The target is isochorismate lyase from Pseudomonadota, or possibly a single domain of it. The site is a patch of helices and connecting loops, rich in acidic side chains with a few hydrophobic ones among them, and the binder is an antibody Fv.

Target sequence: MTATGEVLDLERMRADVARVLDCAPAEIGDDDNLIDLDLDSMRMLGLVLAWGNTGLPLEFSQLAEHTTLRQWWGVVQTLQAAQRA

Starting design: VH: EVQLLESGGGLVQPGGSLRLSCAASGFTLSSFGMSWVRQAPGKGLEWVSSIFSNGDETKYADSVKGRFTISRDNSKNTLYLQMNSLRAEDTAVYYCARYSRKRDGGGGVMGVWGQGTTVTVSS VL: QAVLTQPASLSASPGASASLTCTLRSGISVGDSYITWYQQKPGSPPQYLLRYYSDSRKQQGSGVPSRFSGSKDASANAGILLISGLQSEDEADYYCMIRHDVGYVFGGGTKLTVL

In silico complex, binder last:
């Protein structure tokens, strides 16, 4: 779970994905298809809520269009950059 | 050669306790998620419990929660199921199974199974 | 209502095809589920066959013949195991499985008889 005020980075997101998938972070490759790693809609919603609690205006639909950690990191980077502007 | 061998089954009275073991060979048990699945006589498969590689987090089916405890001893490469407060409906063959690792493209798949050990709960 | 429902038995002739269904409970969409299939012969533990999400996202178990394949029927909210070119050794119990809640749930199993 990401605490309030914590800035997200790729390795933190990897750890959070691994936690909801009950595996080690090393098992989550940047370009792995997360559906093939057993991610479902309930677990994805949980991640959206947890990452949104950092203050990001992250919505489920923004992640649901993508299936990889690299793509999800891109979405988060864009949102974090917009907040700093 | 990857193998799983269950033991510790037997006849036990209701309310009793029993500890099942699953000896793993050919792989490092702590590197994989592991599961217990049971099958009552003439019935289908029922997931019982899992232990995962992410810090040994555990999950249980509602029917056994609070009565059964999954654990493992990495130095012995062995998985355990401690079963307490046994009931007649716990009578089954108990299989241990190994999940495929996520990075191997097989997440959520029980790819290796043991032979099973029989638990009979009867007065 | 059971989470996964399978017919108790099915018969088919050698050389024919068998279509084994696994129907998901209302409220769980087959489109959002990886459907995993296992075969179990008498006196033996289950063996992983394959899993199917879509034609682009599927996996065949090691050594499992290509005549075993997965599909879905969205209108019936069901996963399907297709076995073509049936052989006598295909006579077995077949279980479907999905991830559900904190764990996994199996269907009740279908006994396939090859006559």
């Amino acid at each position: 779970m990401t605490a309030t005020g914590e800035v997200l980075d790729l390795e933190r997101m990897r750890a959070d994905v691994a936690r909801v998938l009950d595996c080690a972070p090393a098992e989550i490759g940047d370009d792995d298809n997360l559906i093939d790693l057993d991610l479902d809609s309930m677990r994805m919603l949980g991640l959206v809520l947890a990452w949104g609690n950092t203050g990001l205006p992250l919505e489920f639909s923004q992640l649901a269009e993508h299936t990889t950690l690299r793509q999800w990191w891109g979405v988060v980077q864009t949102l974090q950059a917009a907040q700093r502007a | 050669e990857v193998q799983l061998l269950e033991s510790g089954g037997g006849l036990v009275q209701p309310g009793g306790s029993l500890r099942l073991s699953c000896a793993a060979s050919g792989f490092t048990l702590s590197s994989f998620g592991m599961s217990w699945v049971r099958q009552a006589p003439g019935k289908g498969l029922e997931w019982v419990s899992s232990i995962f590689s992410n810090g040994d987090e555990t999950k249980y089916a509602d029917s056994v929660k609070g009565r059964f405890t999954i654990s493992r001893d990495n130095s012995k490469n062995t998985l355990y199921l401690q079963m307490n407060s046994l009931r007649a409906e716990d009578t089954a063959v108990y299989y241990c199974a190994r999940y495929s690792r996520k990075r191997d493209g097989g997440g959520g798949v029980m790819g290796v199974w043991g032979q099973g050990t029989t638990v009979t709960v009867s007065s | 209502q059971a989470v996964l429902t399978q017919p108790a038995s099915l018969s088919a002739s050698p050389g024919a095809s068998a279509s084994l269904t696994c129907t998901l409970r209302s409220g769980i969409s087959v489109g959002d589920s990886y459907i995993t299939w296992y075969q179990q012969k008498p006196g033996s533990p289950p063996q992983y066959l394959l899993r199917y999400y879509s034609d682009s996202r599927k996996q065949q178990g090691s050594g499992v013949p290509s005549r075993f394949s997965g599909s879905k029927d969205a209108s019936a909210n069901a996963g399907i195991l297709l076995i073509s070119g049936l052989q006598s050794e295909d006579e077995a119990d077949y279980y479907c499985m999905i991830r559900h809640d904190v764990g996994y749930v199996f269907g009740g199993g279908t006994k396939l008889t090859v006559l």

Every structure and outcome here is a computer prediction, untested in the laboratory. Binder residues carry H: for the heavy chain or L: for the light chain, target residues have no prefix, and numbering is sequential along each chain. Each mutant is made from the best design so far, called the parent, and compared with it.

At the start, H:Phe52 and H:Asn54 in CDR-H2 rest against Asp22, while H:Lys102 in CDR-H3 lies across Cys23, Glu27 and Leu37. L:Tyr34, L:Arg51, L:Tyr53 and L:Arg57 gather around Ile35 and Asp36, and L:Arg99 forms salt bridges with Asp22 and Asp38.

What happens when H:K102R is paired with L:R57N? The mutant ranks lower, and the starting design remains the parent. H:Lys102 hydrogen-bonds to the Leu37 backbone, and L:Arg57 in CDR-L2 lies against Asn33 while forming a salt bridge with Asp36. The mutant cannot be placed reliably, so its contacts are unknown. Arginine preserves the lysine's charge but asparagine is neutral, making the lost salt bridge a plausible cause.

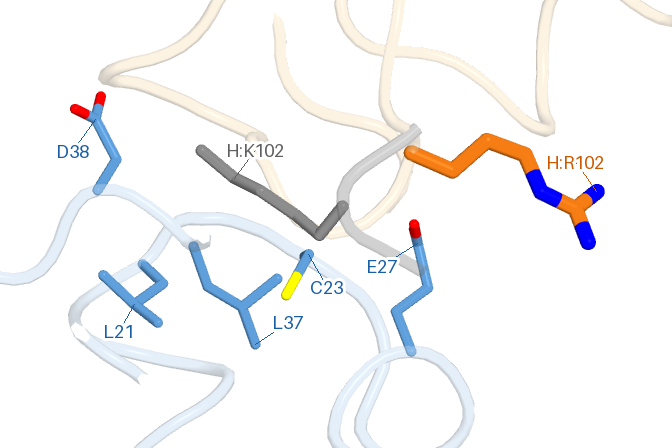
H:K102R is overlaid on the parent's pose near Cys23, Glu27 and Leu37, with the old side chain gray, the new one orange and target residues blue. In every panel, a dashed line is a polar contact in that particular model; the text counts only contacts that most of the models share.

How do H:N54F and L:D32K fare together? They are predicted to diminish binding. The small, polar H:Asn54 fits against Asp22 and Cys23, and L:Asp32 in CDR-L1 hydrogen-bonds to Ser41. No dependable structure emerges, but phenylalanine may crowd the first spot, and lysine cannot accept a hydrogen bond as aspartate does.

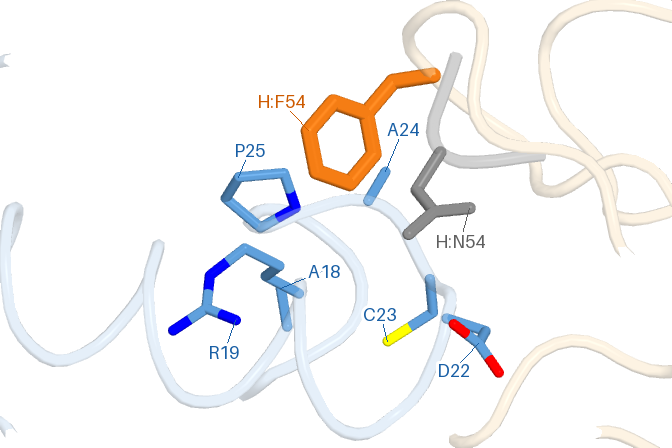
H:N54F is shown with Asp22, Cys23 and Ala24.

What about threonine there, in H:N54T with H:R101S? This pair ranks below the parent. Threonine branches close to the backbone and may fit differently beside Asp22 and Cys23. H:Arg101 in CDR-H3 only grazes Glu27, though its charge could still favor an acidic surface. Both ideas are tentative because the mutant's position is uncertain.

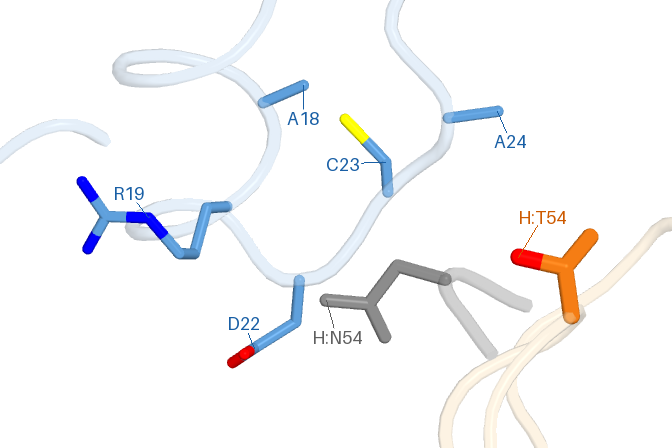
H:N54T is overlaid on the parent's pose beside Asp22 and Cys23.

How does the light chain respond to L:R51H and L:Y53F? Predicted binding diminishes, with no clear docking arrangement. The framework residue L:Arg51 hydrogen-bonds to the Asp36 backbone, which a shorter histidine may not reach. L:Tyr53 in CDR-L2 leans on Ile35, and since phenylalanine keeps the ring, it seems the milder replacement.

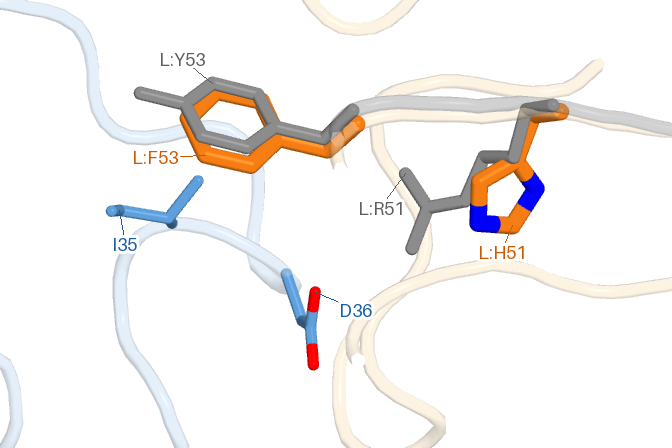
L:Y53F and L:R51H are overlaid on the parent's pose near Ile35 and Asp36.

Where does H:F52N with L:R57D rank? It comes out lower than the parent. Asparagine removes the ring resting on Asp22, and aspartate reverses the charge that pairs with Asp36. The new contacts are unresolved, but lost packing and repulsion between carboxylates are both reasonable explanations.

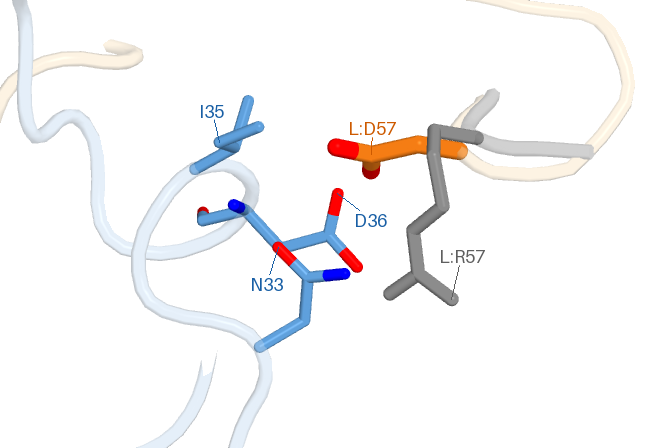
L:R57D is overlaid on the parent's pose with Asn33, Ile35 and Asp36.

What follows from H:F52E and H:G107L? Binding is predicted to diminish, and the mutant has no trustworthy placement. Glutamate would put a negative charge where the ring meets Asp22. H:Gly107 in CDR-H3 just brushes Asp36 and Asp38, and there may be too little room for a leucine.

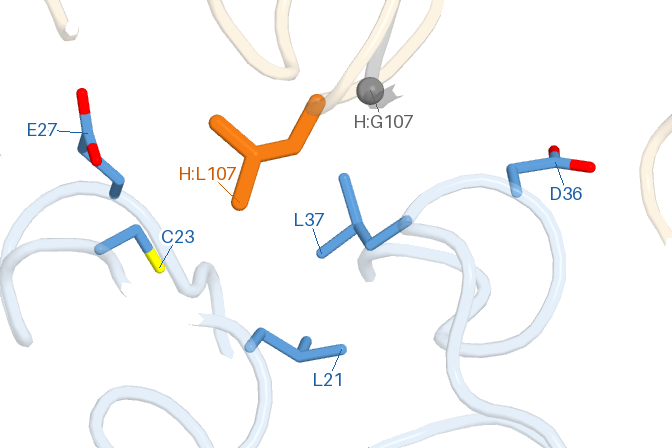
H:G107L appears with Leu21, Asp36 and Leu37.

What do H:G108K and L:H100D do? The mutant ranks far higher and becomes the parent. Where H:Gly108 in CDR-H3 hardly reaches Asp38, H:Lys108 makes a backbone hydrogen bond with it, lies against Asp22 and hydrogen-bonds to the Asp22 backbone. In CDR-L3, L:His100 has no lasting contact, whereas L:Asp100 makes a backbone hydrogen bond with Arg43.

Elsewhere, H:Lys59 gains a salt bridge with Asp22 and H:Lys102 with the target's Asp32, while some contacts go, including the bridge from L:Arg99 to Asp38. A long, positive side chain plausibly suits the space between Asp22 and Asp38, but the gain belongs to both replacements together.

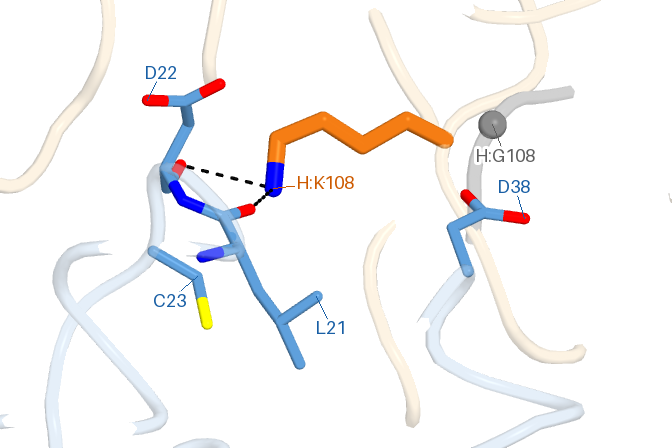
H:G108K is shown among Leu21, Asp22, Cys23 and Asp38.

How does this parent take H:K59Y and L:R57N? The pair is predicted to diminish binding sharply. H:Lys59 in CDR-H2 pairs with Asp22 and L:Arg57 with Asp36, and neither neutral replacement can form a salt bridge. That loss probably matters, although no reliable model of the complex confirms it.

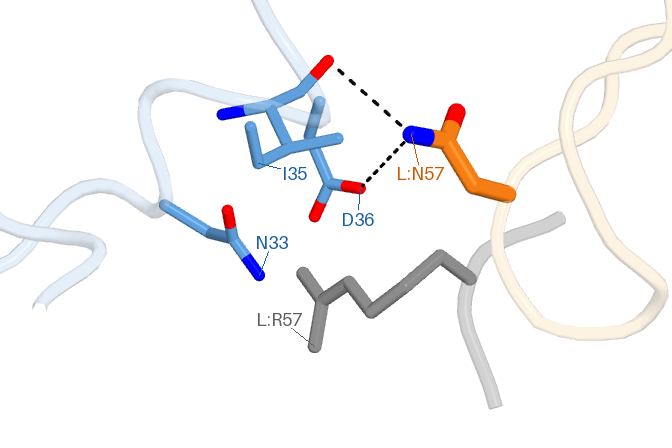
L:R57N appears beside Asn33, Ile35 and Asp36.

What comes of combining H:K102E with L:S33K? They are predicted to boost binding, and both are carried forward. L:Ser33 in CDR-L1 has no steady partner, but L:Lys33 reaches Asp40 to form a salt bridge. H:Glu102 gives up the lysine's bridge to the target's Asp32, stays against Leu37, and settles on Cys23 and Glu27, with a backbone hydrogen bond to the latter. L:Arg99 also regains its bridge to Asp38. These gains apparently outweigh the repulsion between H:Glu102 and Glu27.

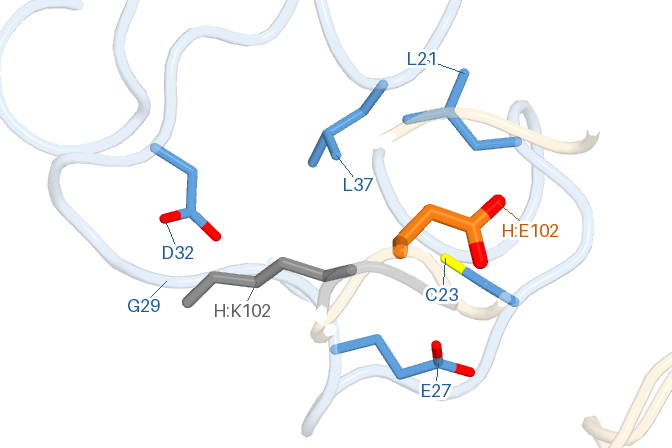
H:K102E is shown with the target's Cys23, Glu27, Asp32 and Leu37.

What if light-chain aspartates become neutral, through L:D32S and L:D101N? The mutant ranks far lower. Both sit near Asp40, so removing their charge might seem helpful. However, L:Asp32 also nestles against Asp40 and Ser41 and hydrogen-bonds to the side chain and backbone of Ser41. L:Ser32 merely skims Asp40, and L:Asn101 in CDR-L3 only brushes Asp40, Met42 and Arg43. The hold on Ser41 appears to be worth more than the relief from repulsion.

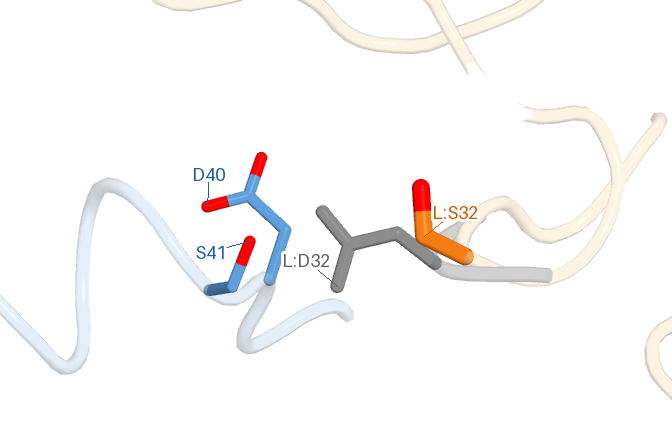
L:D32S appears next to Asp40 and Ser41.

What is the effect of H:N54K with L:Y34T? Predicted binding diminishes greatly, and the docking becomes uncertain. L:Tyr34 in CDR-L1 lies over Ile35 and Asp36 and hydrogen-bonds to Asp36, a combination for which threonine is probably too short. Lysine in place of H:Asn54 could complement Asp22 in charge, but may fit poorly beside Cys23.

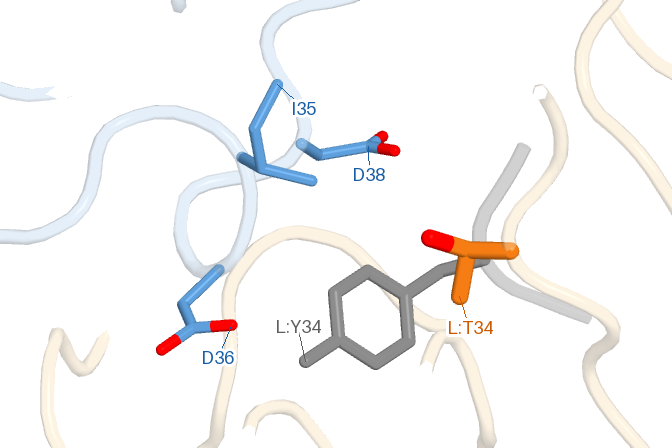
L:Y34T is shown with Ile35, Asp36 and Asp38.

How does L:T36Y with L:R57N compare with the parent? It ranks far lower and yields no dependable complex. L:Thr36 in CDR-L1 has no regular contact with the target, so a bulky tyrosine might act by disturbing the antibody's own packing. Asparagine again removes the charge facing Asp36.

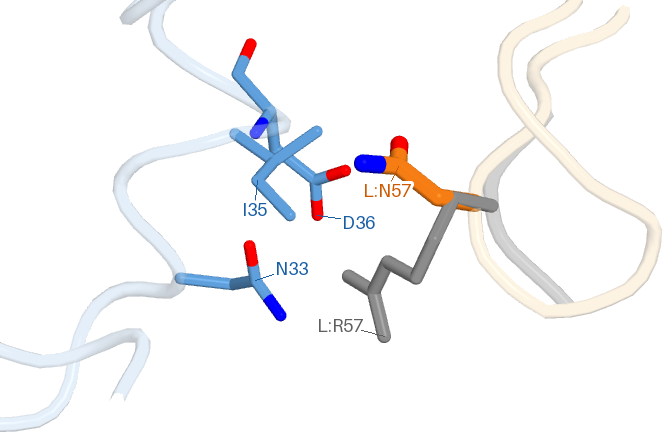
L:R57N is overlaid on the parent's pose near Asn33, Ile35 and Asp36.

And H:R103N together with L:R57Y? These are predicted to diminish binding severely. H:Arg103 in CDR-H3 makes only glancing contact with Glu27. Tyrosine might cover Asn33 as L:Arg57 does, but cannot supply its salt bridge. With the mutant's contacts unknown, the simplest reading is that the acidic site favors the positive charges removed.

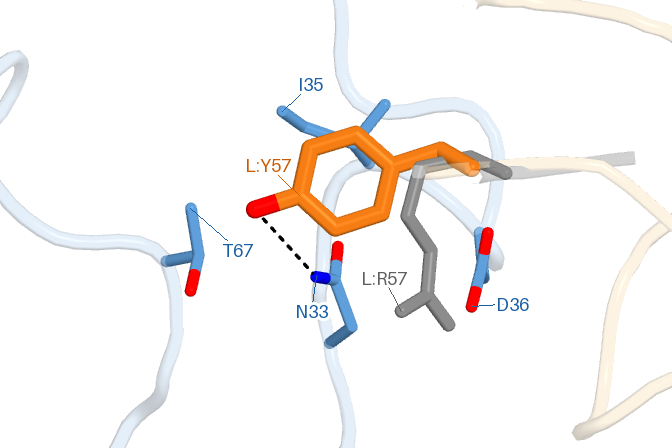
L:R57Y appears with Asn33, Ile35, Asp36 and Thr67.

Where do H:G107Y and L:Y53M leave the design? It ranks far below the parent. L:Met53 still meets Ile35, as the tyrosine does. H:Tyr107 rests on Leu37 but loses the glycine's backbone-to-backbone hydrogen bond with Asp36. Although H:Asn54 picks up Ala24, H:Glu102 loses its Cys23 contact and its bond to Glu27, and H:Lys108 no longer presses against Asp22. The pattern suggests that the added ring displaces CDR-H3.

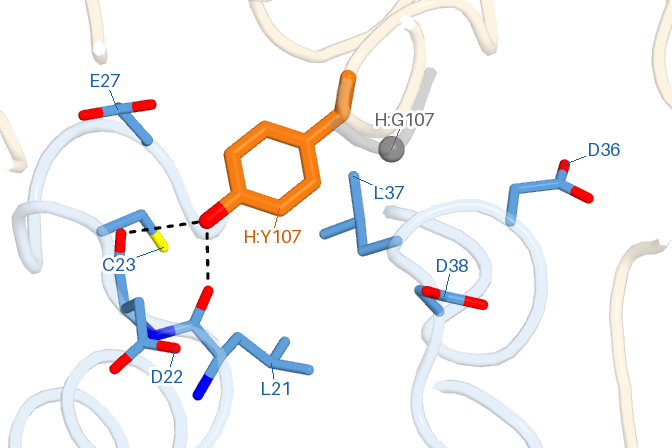
H:G107Y is shown near Cys23, Glu27, Asp36 and Leu37.

What results from H:G33S with H:K59Y? The mutant ranks much lower. Neither H:Gly33 nor H:Ser33 in CDR-H1 keeps steady contact with the target here. H:Tyr59 lies against Asp22 but lacks the lysine's salt bridge, which suggests that simple contact is a poor substitute for charge at this position.

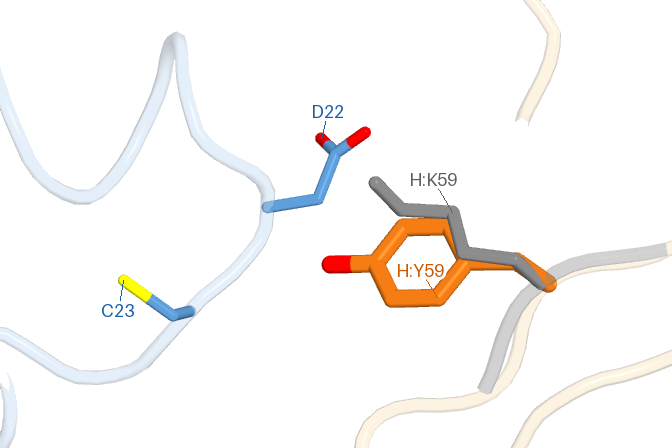
H:K59Y appears beside Asp22 and Cys23, with the parent overlaid on the mutant's pose.

How about H:R103Q and L:R57G? A large drop in binding is predicted. H:Gln103 loses the faint contact with Glu27, and L:Gly57 gives up both Asn33 and Asp36. H:Glu102 also slips from Cys23 and loses its hydrogen bond to Glu27. Mutants with asparagine, aspartate, tyrosine or glycine in place of L:Arg57 all rank lower, which points to its importance, though it is never replaced alone.

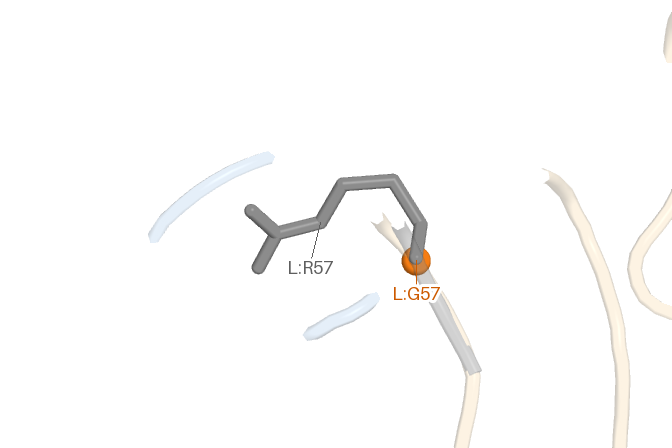
L:R57G is shown with the parent overlaid on the mutant's pose and no target residue near enough to draw.

What does H:R103Y do alongside H:K108M? The pair ranks far lower, without a reliable placement. H:Lys108 hydrogen-bonds to the backbones of Leu21 and Asp22. Methionine has a similar reach but no amino group to donate those bonds. Tyrosine removes a further positive charge near Glu27, which may add to the loss.

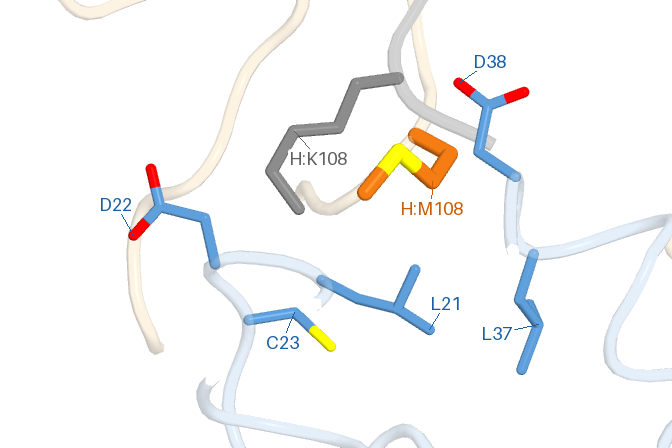
H:K108M appears among Leu21, Asp22 and Asp38.

What happens when H:G33S accompanies H:F52Y? The mutant ranks higher, and both replacements are kept. H:Tyr52 rests on Asp22 just as phenylalanine does, and H:Ser33, unlike glycine, lightly touches it. H:Arg103 gains a salt bridge and a backbone hydrogen bond with Glu27, and L:Asp101 no longer sits close to Asp40. The local contacts explain little, so the benefit may be indirect. Since H:G33S also appears in the much lower-ranked mutant with H:K59Y, that loss probably stems from replacing the lysine.

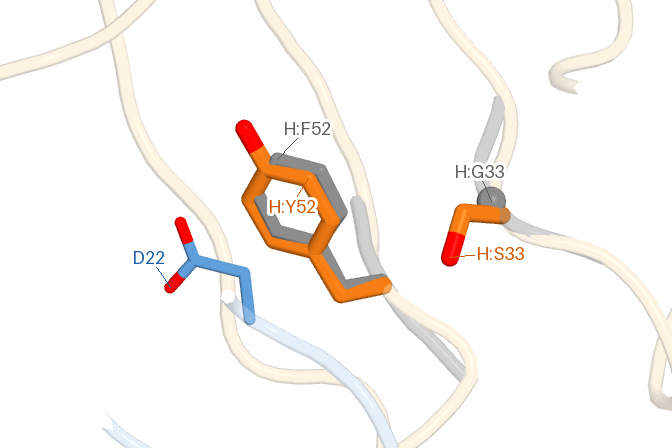
H:F52Y and H:G33S are shown with Asp22.

This mutant is the best design overall and ranks far higher than the start. It carries H:G33S, H:F52Y, H:K102E, H:G108K, L:S33K and L:H100D, and its interface is predicted with confidence.

Final design: VH: EVQLLESGGGLVQPGGSLRLSCAASGFTLSSFSMSWVRQAPGKGLEWVSSIYSNGDETKYADSVKGRFTISRDNSKNTLYLQMNSLRAEDTAVYYCARYSRERDGGGKVMGVWGQGTTVTVSS VL: QAVLTQPASLSASPGASASLTCTLRSGISVGDKYITWYQQKPGSPPQYLLRYYSDSRKQQGSGVPSRFSGSKDASANAGILLISGLQSEDEADYYCMIRDDVGYVFGGGTKLTVL

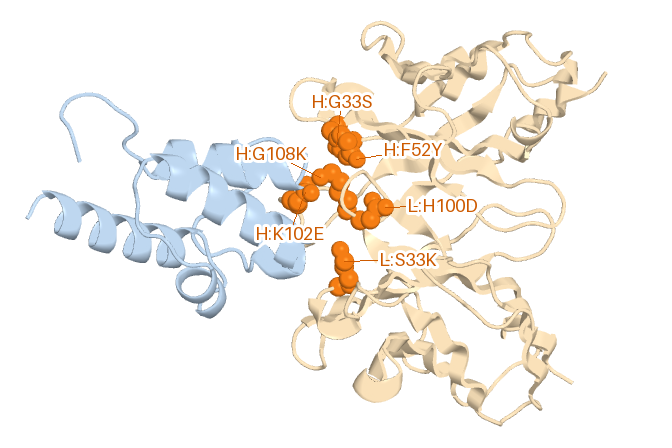
The whole final complex shows the target in pale blue, the binder in pale orange and side chains that differ from the start as orange spheres.

For this target, the predictions favor long, positive side chains placed against particular acids: H:Lys59 at Asp22, H:Arg103 at Glu27, L:Arg57 at Asp36, L:Arg51 at Asp38, L:Lys33 at Asp40, and L:Arg99 between Asp22 and Asp38. They also favor hydrogen bonds involving the backbone, with H:Lys108 reaching Leu21 and Asp22, a tiny H:Gly107 approaching Asp36, and L:Asp100 meeting Arg43. Aromatic rings provide packing, H:Tyr52 on Asp22 and L:Tyr34 and L:Tyr53 on Ile35, while the compact H:Asn54 fits beside Cys23.

Charge alone is an incomplete guide, since L:Asp32 and H:Glu102 sit near target acids yet offer packing and hydrogen bonds in return. Because the replacements come in pairs, each position's preference remains an inference. On that footing, the predictions favor designs that avoid neutralizing H:Lys59 or L:Arg57, adding bulk at H:Gly107, removing the rings of H:Tyr52 or L:Tyr34, or giving up the bonds to Ser41 merely to remove a like charge.